Interviewer: The target is a HicA family toxin from an Anaerococcus toxin-antitoxin system: MTNDTIYGTIIAGGEKYLTKKDKLIKKMKTNPNNISPDEIEKVLEWEGFERRKSNAGSHKVFKRKSDGKVFNLVLARNPVKKYQVEDLLKILDGED

The starting binder is an antibody Fv, numbered sequentially along each chain: VH: QVQLQQSGAELVRPGTSVKMSCKAAGYHFEHYPNGWIKQRPGHGLEWIGDIFLVEGKINYNEKFKVKATLTADTSSVTAYMQLSSLTSEDSAIYYCTREDPSLRRYWGQGTLVTVSA VL: DIVMTQSPSSLAMSVGQKVTLSCKSSQSLSDDDGDDAWVAWYQQKPGQSPKMLVYFLSNRNSGVPDRFIGSGSGTDFTLTISSVQAEDLADYFCQQYYSSTLTFGAGTKLELK

Backbone model:
């Protein structure tokens, strides 16, 4: 499922249920200054990105094999800087 | 789309300095590294360094650390490179570049510097 | 610094032929599984700035035709043009970004007969 702005899943029986991924993406959109490196990496994993290993240790680069998209997580801090959260959201939304 | 507009060609004398500019358009300036690359016939492409304002980092190729000074002005959305103590070896085309969050690289049109007595 | 060695230095080909450009690095640029490498390829047409064709070994940049194929592993990398077109007349450069000090190959000039 592509990154939809509001929901990932609707459960039979008439009640809405957001997946863990959908909740975290919502948090990224509403509170981008309070996202941990672990939260970013979980979203990347749930979106199908795999971390690429490097001897340089200077990059945390993630690639999604299904479409080849790449995301570089620069200077993993806690919390992650807002611009990186916003950049990931753009990539998930299909923006270049 | 990232677009980079570089300042015009420079004809300068040995021993002087030159400062060139690179204005970014259509994208947040301070959030991505702004780099510089030298191209001479017979010497290929040489990375000079980059400036990454949001992270407070300036990285230089050791070969250019004395020759080049990188600065930027966020209010004018412009990166600058100054070359000092010019010699004929500094005659080249200098490209400004930007990296995006997917590690793609975009190039300006280049600034030709000619050092002549 | 990681040395990038390109071969051949120049090449003349006819439209429709397959072209393979070689780039060798002084140390491995691959990740552990060998699917990816820290290599990019650029095209520079006469009078123009370089344009990125391929990044991270095999990812084609936006708008790059399918005939441009990046591949390789370890220290050995290739850019293949499966069926050369007249518009492909250019210099081609490989670049590593495994190291924080970026380095480029010396280039391959592609000429058309």
């Amino acid at each position: 499922m592509t990154n939809d702005t509001i929901y990932g899943t609707i459960i039979a029986g008439g009640e809405k249920y957001l997946t863990k991924k959908d909740k975290l993406i919502k948090k990224m959109k509403t509170n981008p200054n309070n996202i941990s490196p672990d939260e970013i990496e979980k979203v990347l994993e749930w979106e199908g990105f795999e971390r690429r290993k490097s001897n340089a240790g200077s990059h945390k680069v993630f690639k999604r094999k299904s479409d080849g998209k790449v995301f570089n997580l620069v200077l993993a801090r806690n919390p992650v800087k807002k611009y990186q959260v916003e950049d990931l959201l753009k990539i998930l939304d299909g923006e270049d | 789309q990232v677009q980079l507009q570089q300042s015009g060609a420079e004809l300068v004398r040995p021993g002087t300095s030159v400062k060139m500019s690179c204005k970014a358009a259509g994208y947040h300036f301070e959030h991505y590294p702004n780099g510089w690359i030298k191209q001479r016939p017979g010497h290929g492409l040489e990375w000079i360094g980059d400036i990454f304002l949001v992270e407070g980092k300036i990285n230089y190729n050791e070969k250019f650390k004395v020759k080049a000074t990188l600065t930027a002005d966020t209010s004018s959305v412009t990166a600058y490179m100054q070359l000092s103590s010019l010699t004929s070896e500094d005659s080249a085309i200098y490209y400004c570049t930007r990296e995006d969050p997917s590690l793609r690289r975009y190039w300006g049109q280049g600034t030709l510097v000619t050092v002549s007595a | 610094d990681i040395v990038m060695t390109q071969s051949p230095s120049s090449l003349a080909m006819s439209v429709g032929q397959k072209v393979t450009l070689s780039c060798k690095s002084s140390q491995s640029l691959s990740d552990d599984d060998g699917d990816d490498a820290w290599v990019a390829w650029y095209q520079q047409k006469p009078g123009q700035s370089p344009k990125m064709l391929v990044y991270f070994l095999s990812n084609r940049n936006s708008g790059v035709p399918d005939r441009f194929i990046g591949s390789g592993s370890g220290t050995d990398f290739t850019l293949t043009i499966s069926s050369v077109q007249a518009e492909d007349l250019a210099d081609y450069f490989c670049q590593q970004y495994y190291s924080s000090t970026l380095t480029f190959g010396a280039g391959t000039k592609l000429e058309l007969k």

What does the site look like?

Designer: None of these binders has been made or tested; structures and outcomes alike are computed. Aspartates in light CDR-L1 meet a basic patch, including target Arg52, Lys53 and Lys63. Heavy CDR-H3 lies along the target strand carrying Val70, Phe71 and Asn72, while heavy CDR-H1 reaches the target helix bearing Tyr83 and Asp87.

Interviewer: Take light Trp38Tyr/Ser99Asp/Ser100Gly. The CDR-L1 tryptophan rests on target Ser54 and Val61; the CDR-L3 serines make no lasting contact. Does predicted binding improve?

Designer: Yes, it improves, and this becomes the best design so far. Light Tyr38 keeps those contacts, lies against target Lys53 and hydrogen-bonds to its backbone. Light Asp31 and Tyr98 also gain bonds to that loop's backbone, while light Asp99 and Gly100 only graze it. A smaller ring with a hydroxyl may suit this polar loop, though the changes share the credit.

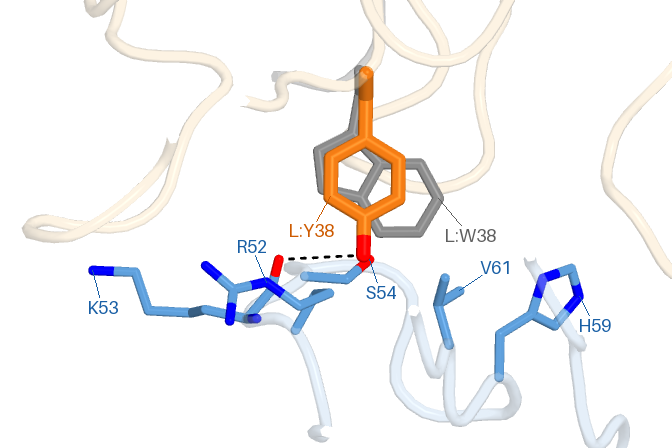
Light Trp38Tyr with target Arg52, Lys53, Ser54 and Val61, the old side chain gray, the new orange and the target's residues blue. Only one of the repeated predictions is pictured each time, with dashes for its possible hydrogen bonds; the description keeps to bonds found in a majority of the models.

Interviewer: Light Tyr97Leu replaces a CDR-L3 residue without a steady target contact. Does it hurt or help?

Designer: Neither, by prediction, so it is not kept. The leucine brushes target Asn55, which gains contact with light Tyr38 but loses its backbone bond to light Tyr98, perhaps an even trade.

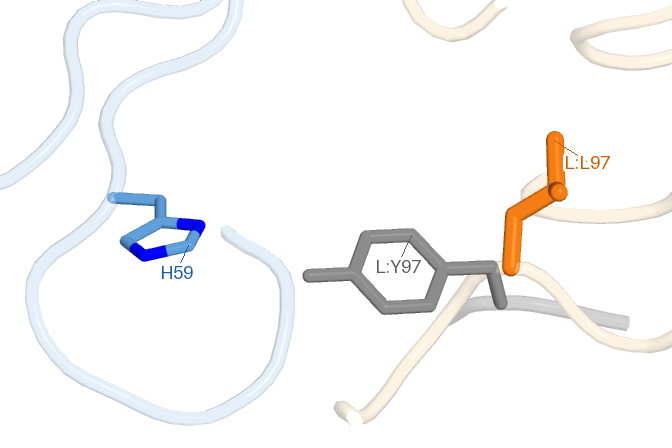
Light Tyr97Leu with target His59.

Interviewer: In heavy Phe52Tyr/Leu103Lys/Arg104Ile, the original phenylalanine touches target Val74 and Tyr83, the leucine covers target Val61, Val70 and Asn72, and the arginine pairs with target Asp96. Stronger or weaker?

Designer: Far weaker in the prediction, with no reliable bound arrangement. Placing a charge against valines while removing a salt bridge is probably costly, but no single change can be blamed.

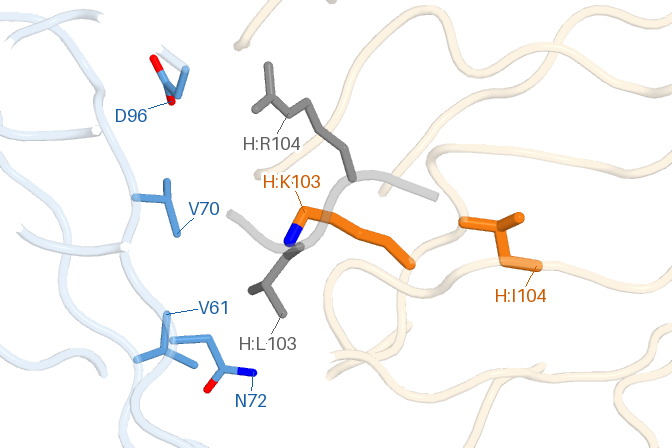
Heavy Leu103Lys/Arg104Ile laid onto the earlier pose, with target Val61, Val70, Asn72 and Asp96.

Interviewer: Consider heavy Val54Asn/light Tyr98Lys. The valine contacts target Tyr83 and, through its backbone, Lys81; the tyrosine lies along target Ser54 and Asn55. Is binding improved?

Designer: No, predicted binding declines sharply. The asparagine only skims target Tyr83, and the lysine has no steady partner. Lost packing at both places is a plausible cause, and lysine may be unwelcome beside a basic loop.

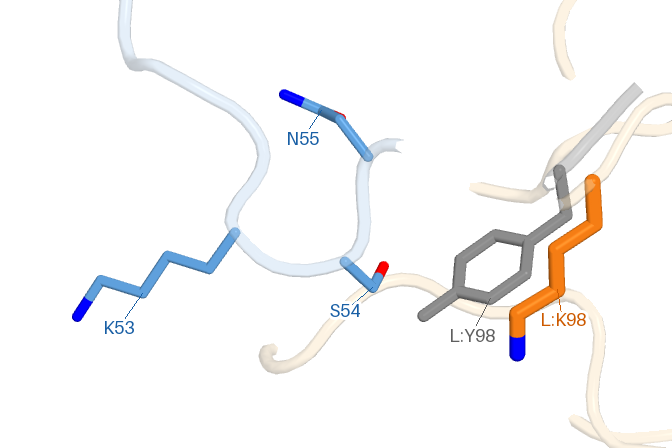
Light Tyr98Lys with target Lys53, Ser54 and Asn55.

Interviewer: Does light Tyr98Phe alone, at that contact with target Ser54 and Asn55, hurt or help?

Designer: Neither; computed binding is similar, and tyrosine stays. The phenylalanine leans on target Lys53 and forms a backbone bond with target Ala56, while some CDR-L1 contacts disappear. The hydroxyl appears dispensable.

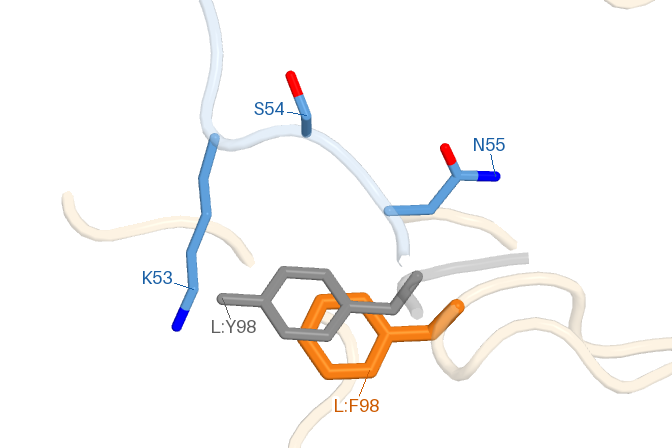
Light Tyr98Phe with target Lys53, Ser54 and Asn55.

Interviewer: Heavy Ser102His replaces a CDR-H3 serine that touches target Val70 and hydrogen-bonds to its backbone. Stronger or weaker?

Designer: About equal as modelled, so serine stays. Histidine preserves the hydrogen bond and reaches target Ile91 and Asp96, suggesting there is room for a larger side chain that can still make this bond.

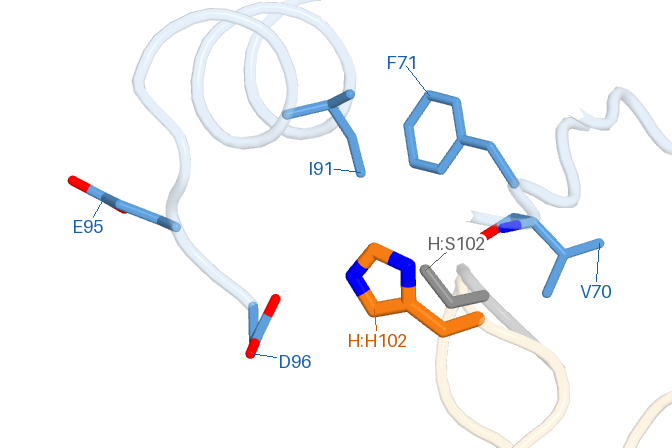
Heavy Ser102His with target Val70, Ile91 and Asp96.

Interviewer: Light Asp31Tyr/Tyr98Phe alters an aspartate that forms a salt bridge with target Arg52 and contacts Lys53, plus the tyrosine beside target Asn55. Any improvement?

Designer: No, predicted binding declines. Light Tyr31 spreads over target Lys53, Ser54 and Asn55, but the salt bridge goes, as does the one between light Asp36 and target Lys63. Since light Tyr98Phe alone is neutral, losing the aspartate's charge is the likelier cause.

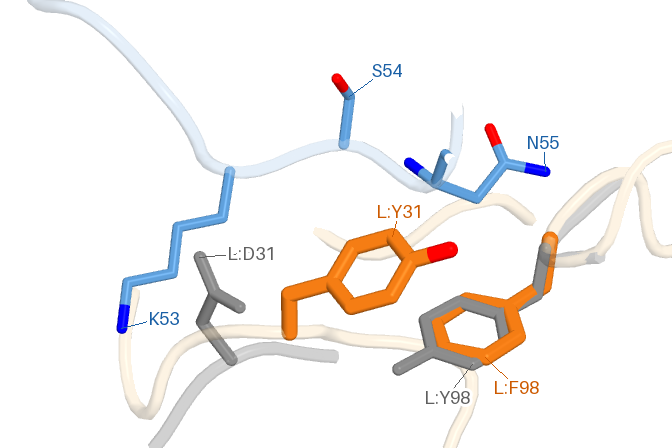
Light Asp31Tyr/Tyr98Phe, the old binder laid onto the new pose, with target Lys53, Ser54 and Asn55.

Interviewer: What about heavy Leu103Gly/Arg104Lys with light Asp99Ser? The leucine covers target Val61, Val70 and Asn72, the arginine pairs with target Asp96, and the aspartate grazes target Asn55 and Ala56. Does that hurt or help?

Designer: It hurts predicted binding greatly, and no dependable complex emerges. Lysine retains the charge, but glycine removes a hydrophobic side chain and may loosen CDR-H3. Their effects are not separated.

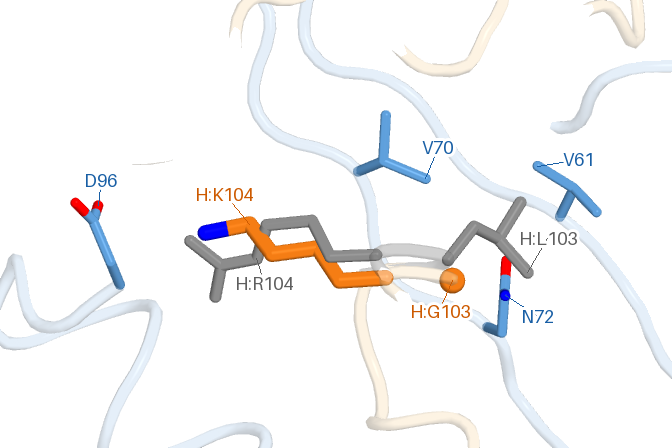
Heavy Leu103Gly/Arg104Lys with target Val61, Val70, Asn72 and Asp96.

Interviewer: Light Val39Leu changes a CDR-L1 residue with no regular target contact. Stronger or weaker?

Designer: Weaker, as computed. Leucine makes no steady contact either, yet light Asp31, Tyr38 and Tyr98 each lose an interaction with target Lys53 or Asn55. Extra bulk may displace the neighbours that do touch.

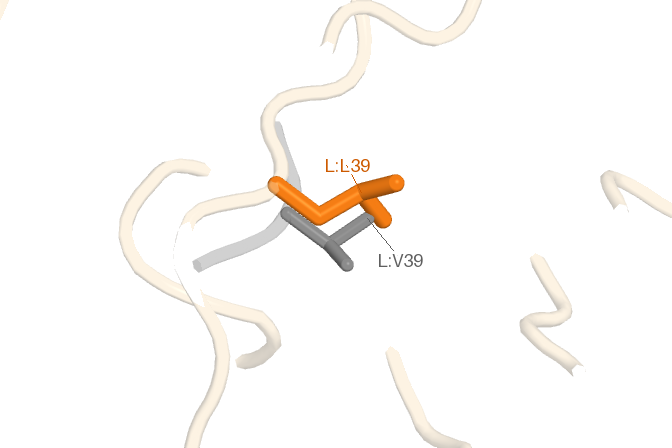
Light Val39Leu, with no target residue close enough to draw.

Interviewer: Take heavy Tyr32Arg/Arg104Pro with light Asn59Asp. The old residues bond to target Asp87, Asp96 and the Gly68 backbone, respectively. Does this improve on the best design so far?

Designer: No, expected binding falls steeply, and the binder's placement is uncertain. Proline removes a salt bridge and constrains the loop, while an aspartate side chain cannot donate a hydrogen bond as asparagine does. Either could contribute, as could the new arginine.

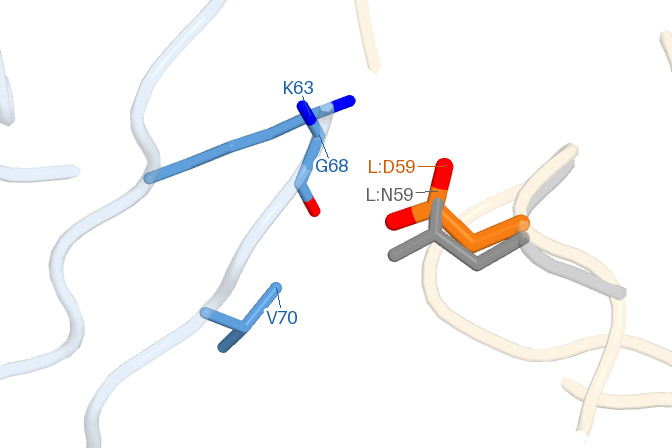
Light Asn59Asp laid onto the earlier pose, with target Lys63, Gly68 and Val70.

Interviewer: Heavy Ser102Leu/light Tyr98Gln replaces the serine bonded to target Val70 and the ring against target Ser54 and Asn55. Hurt or help?

Designer: It hurts in the prediction. Leucine reaches target Ile91 but gives up the hydrogen bond, and glutamine hardly meets target Asn55. Neighbouring light residues gain bonds to that asparagine, apparently without making up for the losses.

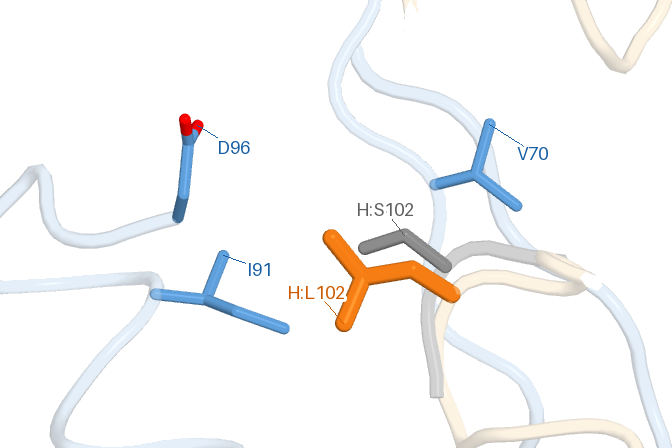
Heavy Ser102Leu with target Val70, Ile91 and Asp96.

Interviewer: Heavy Ser102Ile/light Tyr97Ile changes that same serine at target Val70, and a tyrosine lacking steady contact. Stronger or weaker?

Designer: Predicted to be much weaker, with no trustworthy pose. Isoleucine cannot supply the serine's hydrogen bond, and its branching may crowd the target strand, although the light change could matter too.

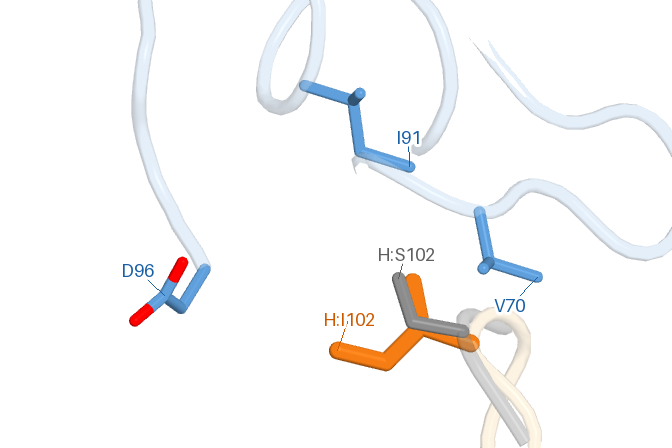
Heavy Ser102Ile with target Val70, Ile91 and Asp96.

Interviewer: Now heavy Tyr32Lys with light Gln27Asn/Phe56Asp. The tyrosine bonds to target Asp87, the glutamine brushes target Asn55, and the CDR-L2 phenylalanine sits against target Arg52, Val61, Lys63 and Val70. Is binding better?

Designer: No, computed binding is far worse, and the complex is too uncertain to read contacts from. Despite the basic residues nearby, aspartate is probably a poor substitute for a ring covering valines, though that change is not isolated.

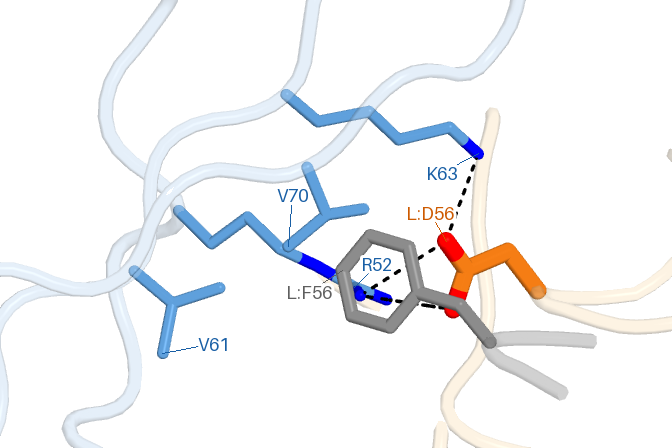
Light Phe56Asp with target Arg52, Val61, Lys63 and Val70.

Interviewer: Does heavy Leu103Ile with light Phe56Tyr/Asp99Gly hurt or help? The leucine and phenylalanine share target Val61 and Val70; the aspartate skims target Asn55 and Ala56.

Designer: It hurts badly by prediction, leaving no convincing bound pose. The changes over the valines are conservative, so that patch may demand an exact shape, but added flexibility from the glycine is another possibility.

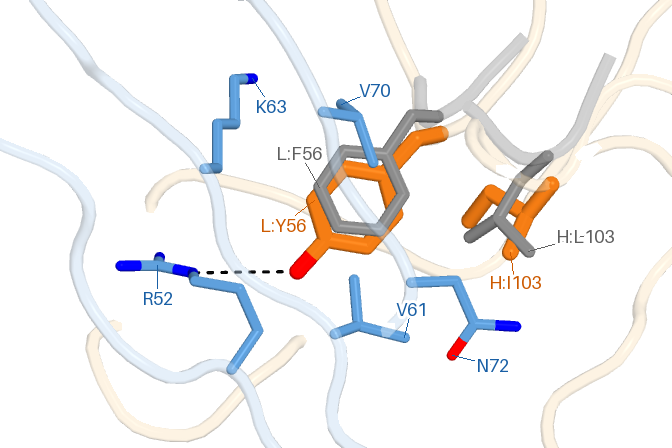
Light Phe56Tyr/heavy Leu103Ile with target Val61, Lys63, Val70 and Asn72.

Interviewer: In heavy Asn34Arg/Pro101Ser, the original asparagine has no steady contact, while the proline touches target Phe71 and Asp87 and pairs backbones with target Asn72. Stronger or weaker?

Designer: Stronger as modelled, making this the best design so far. Heavy Ser101 keeps those contacts and adds hydrogen bonds to target Gln84 and Asp87. Unlike proline, serine offers a hydroxyl and a backbone NH, which plausibly suit this polar face of the helix. Heavy Arg34 makes no lasting contact, but could contribute indirectly.

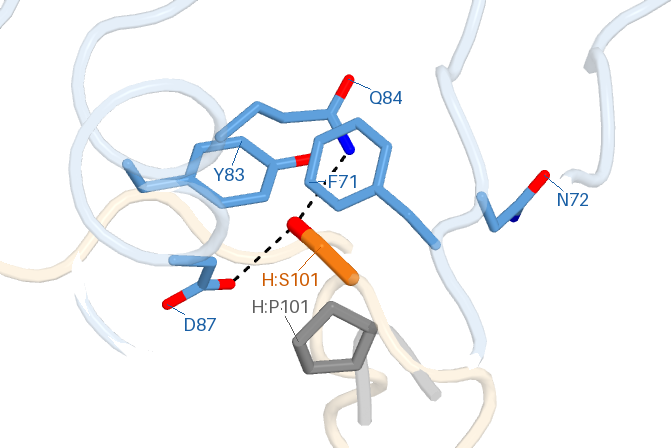
Heavy Pro101Ser with target Phe71, Asn72, Gln84 and Asp87.

Interviewer: Heavy Tyr32Leu/light Phe56Pro replaces the tyrosine now on target Tyr83 and Asp87, and the phenylalanine on target Val61, Lys63 and Val70. Does binding improve?

Designer: No, predicted binding drops sharply, and the binder shifts position. Leucine retains only target Tyr83, and proline only target Val70. Heavy Ser101 also loses its backbone bond to target Asp87. Reduced cover of the valine patch may unsettle the wider interface.

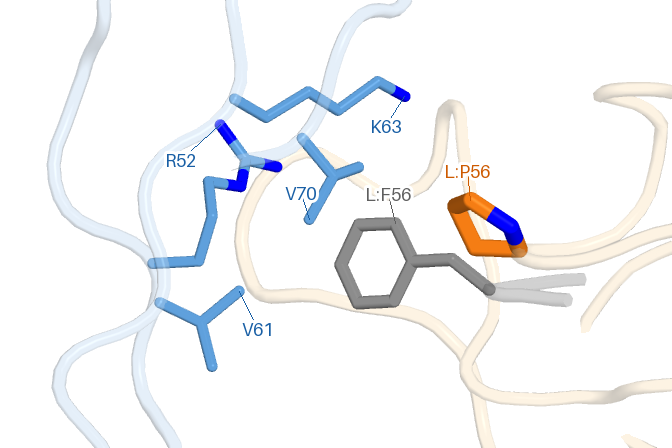
Light Phe56Pro with target Arg52, Val61, Lys63 and Val70.

Interviewer: Heavy Tyr32Asn/Phe52His changes that tyrosine on target Tyr83 and Asp87, plus the CDR-H2 ring on target Val74 and Leu75. Hurt or help?

Designer: Neither, as computed, so it is not kept. Asparagine still meets target Tyr83 but lacks the Asp87 bond, and histidine only grazes target Val74 and Lys81. The contacts do not explain why these losses cost so little.

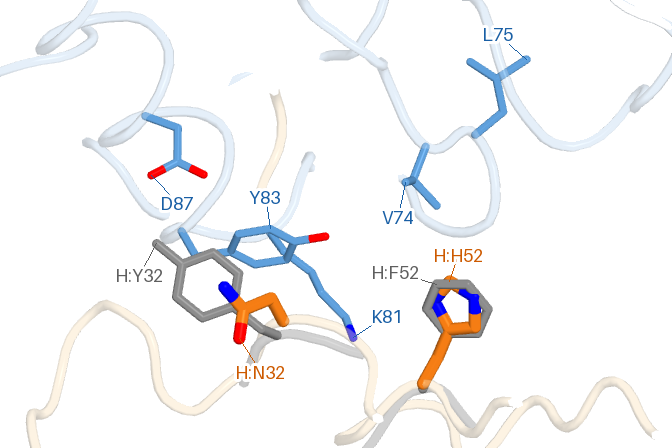
Heavy Tyr32Asn/Phe52His with target Val74, Leu75, Lys81, Tyr83 and Asp87.

Interviewer: Heavy Lys57Tyr replaces a CDR-H2 lysine resting on target Leu75. Stronger or weaker?

Designer: Stronger in the prediction, and it is kept. Tyrosine meets the same leucine, probably offering a better hydrophobic surface while removing a positive charge near a basic part of the target. The gain comes despite heavy Glu30 approaching the similarly charged target Glu86.

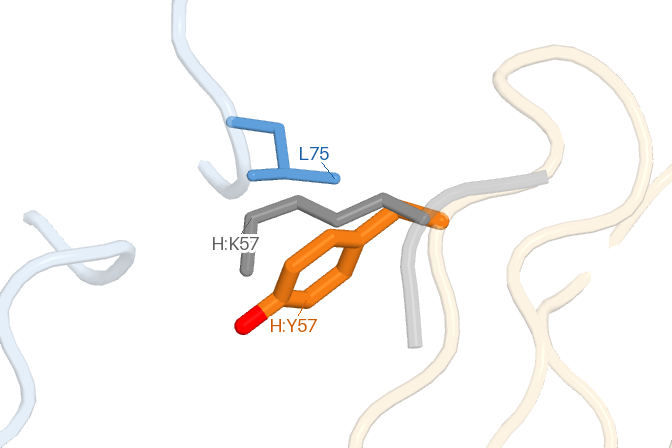
Heavy Lys57Tyr with target Leu75.

Interviewer: Which design is best overall?

Designer: That one, combining heavy Asn34Arg/Lys57Tyr/Pro101Ser with light Trp38Tyr/Ser99Asp/Ser100Gly. It is predicted to bind far better than the start, with a confidently modelled interface. Its sequence is: VH: QVQLQQSGAELVRPGTSVKMSCKAAGYHFEHYPRGWIKQRPGHGLEWIGDIFLVEGYINYNEKFKVKATLTADTSSVTAYMQLSSLTSEDSAIYYCTREDSSLRRYWGQGTLVTVSA VL: DIVMTQSPSSLAMSVGQKVTLSCKSSQSLSDDDGDDAYVAWYQQKPGQSPKMLVYFLSNRNSGVPDRFIGSGSGTDFTLTISSVQAEDLADYFCQQYYDGTLTFGAGTKLELK

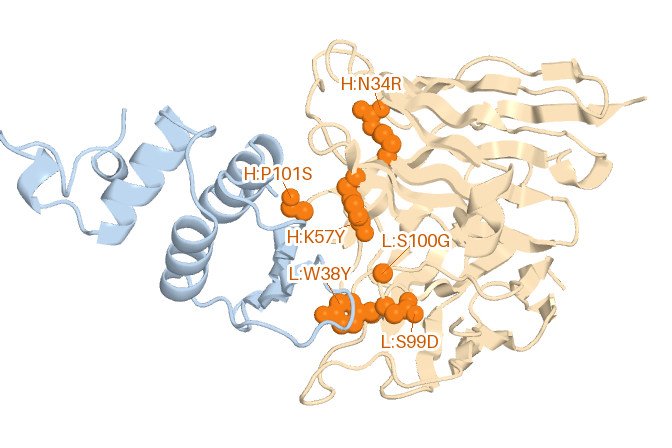
The whole final complex, target pale blue and binder pale orange, with side chains that differ from the start as orange spheres.

Interviewer: So what does this target want from a binder?

Designer: The predictions favor a closely fitted hydrophobic centre with polar partners around it. Heavy Leu103 and light Phe56 cover the patch around target Val61 and Val70, and heavy Arg104 pairs with target Asp96. Every design altering any of these fares far worse, though always with other changes present.

Along the target strand and helix, they favor hydrogen-bond donors: serine at heavy 101, and serine or histidine at heavy 102. At the basic patch and its loop, they favor light Asp31, Asp33 and Asp36, tyrosine at light 38 and an aromatic ring at light 98. Tyrosine at heavy 57, against target Leu75, is the only gain traced to a single change.

They argue against charge or altered shape over the valines, aliphatic side chains at heavy 102, removing the acid at light 31, and extra bulk at light 39, which seems to matter without steadily touching the target.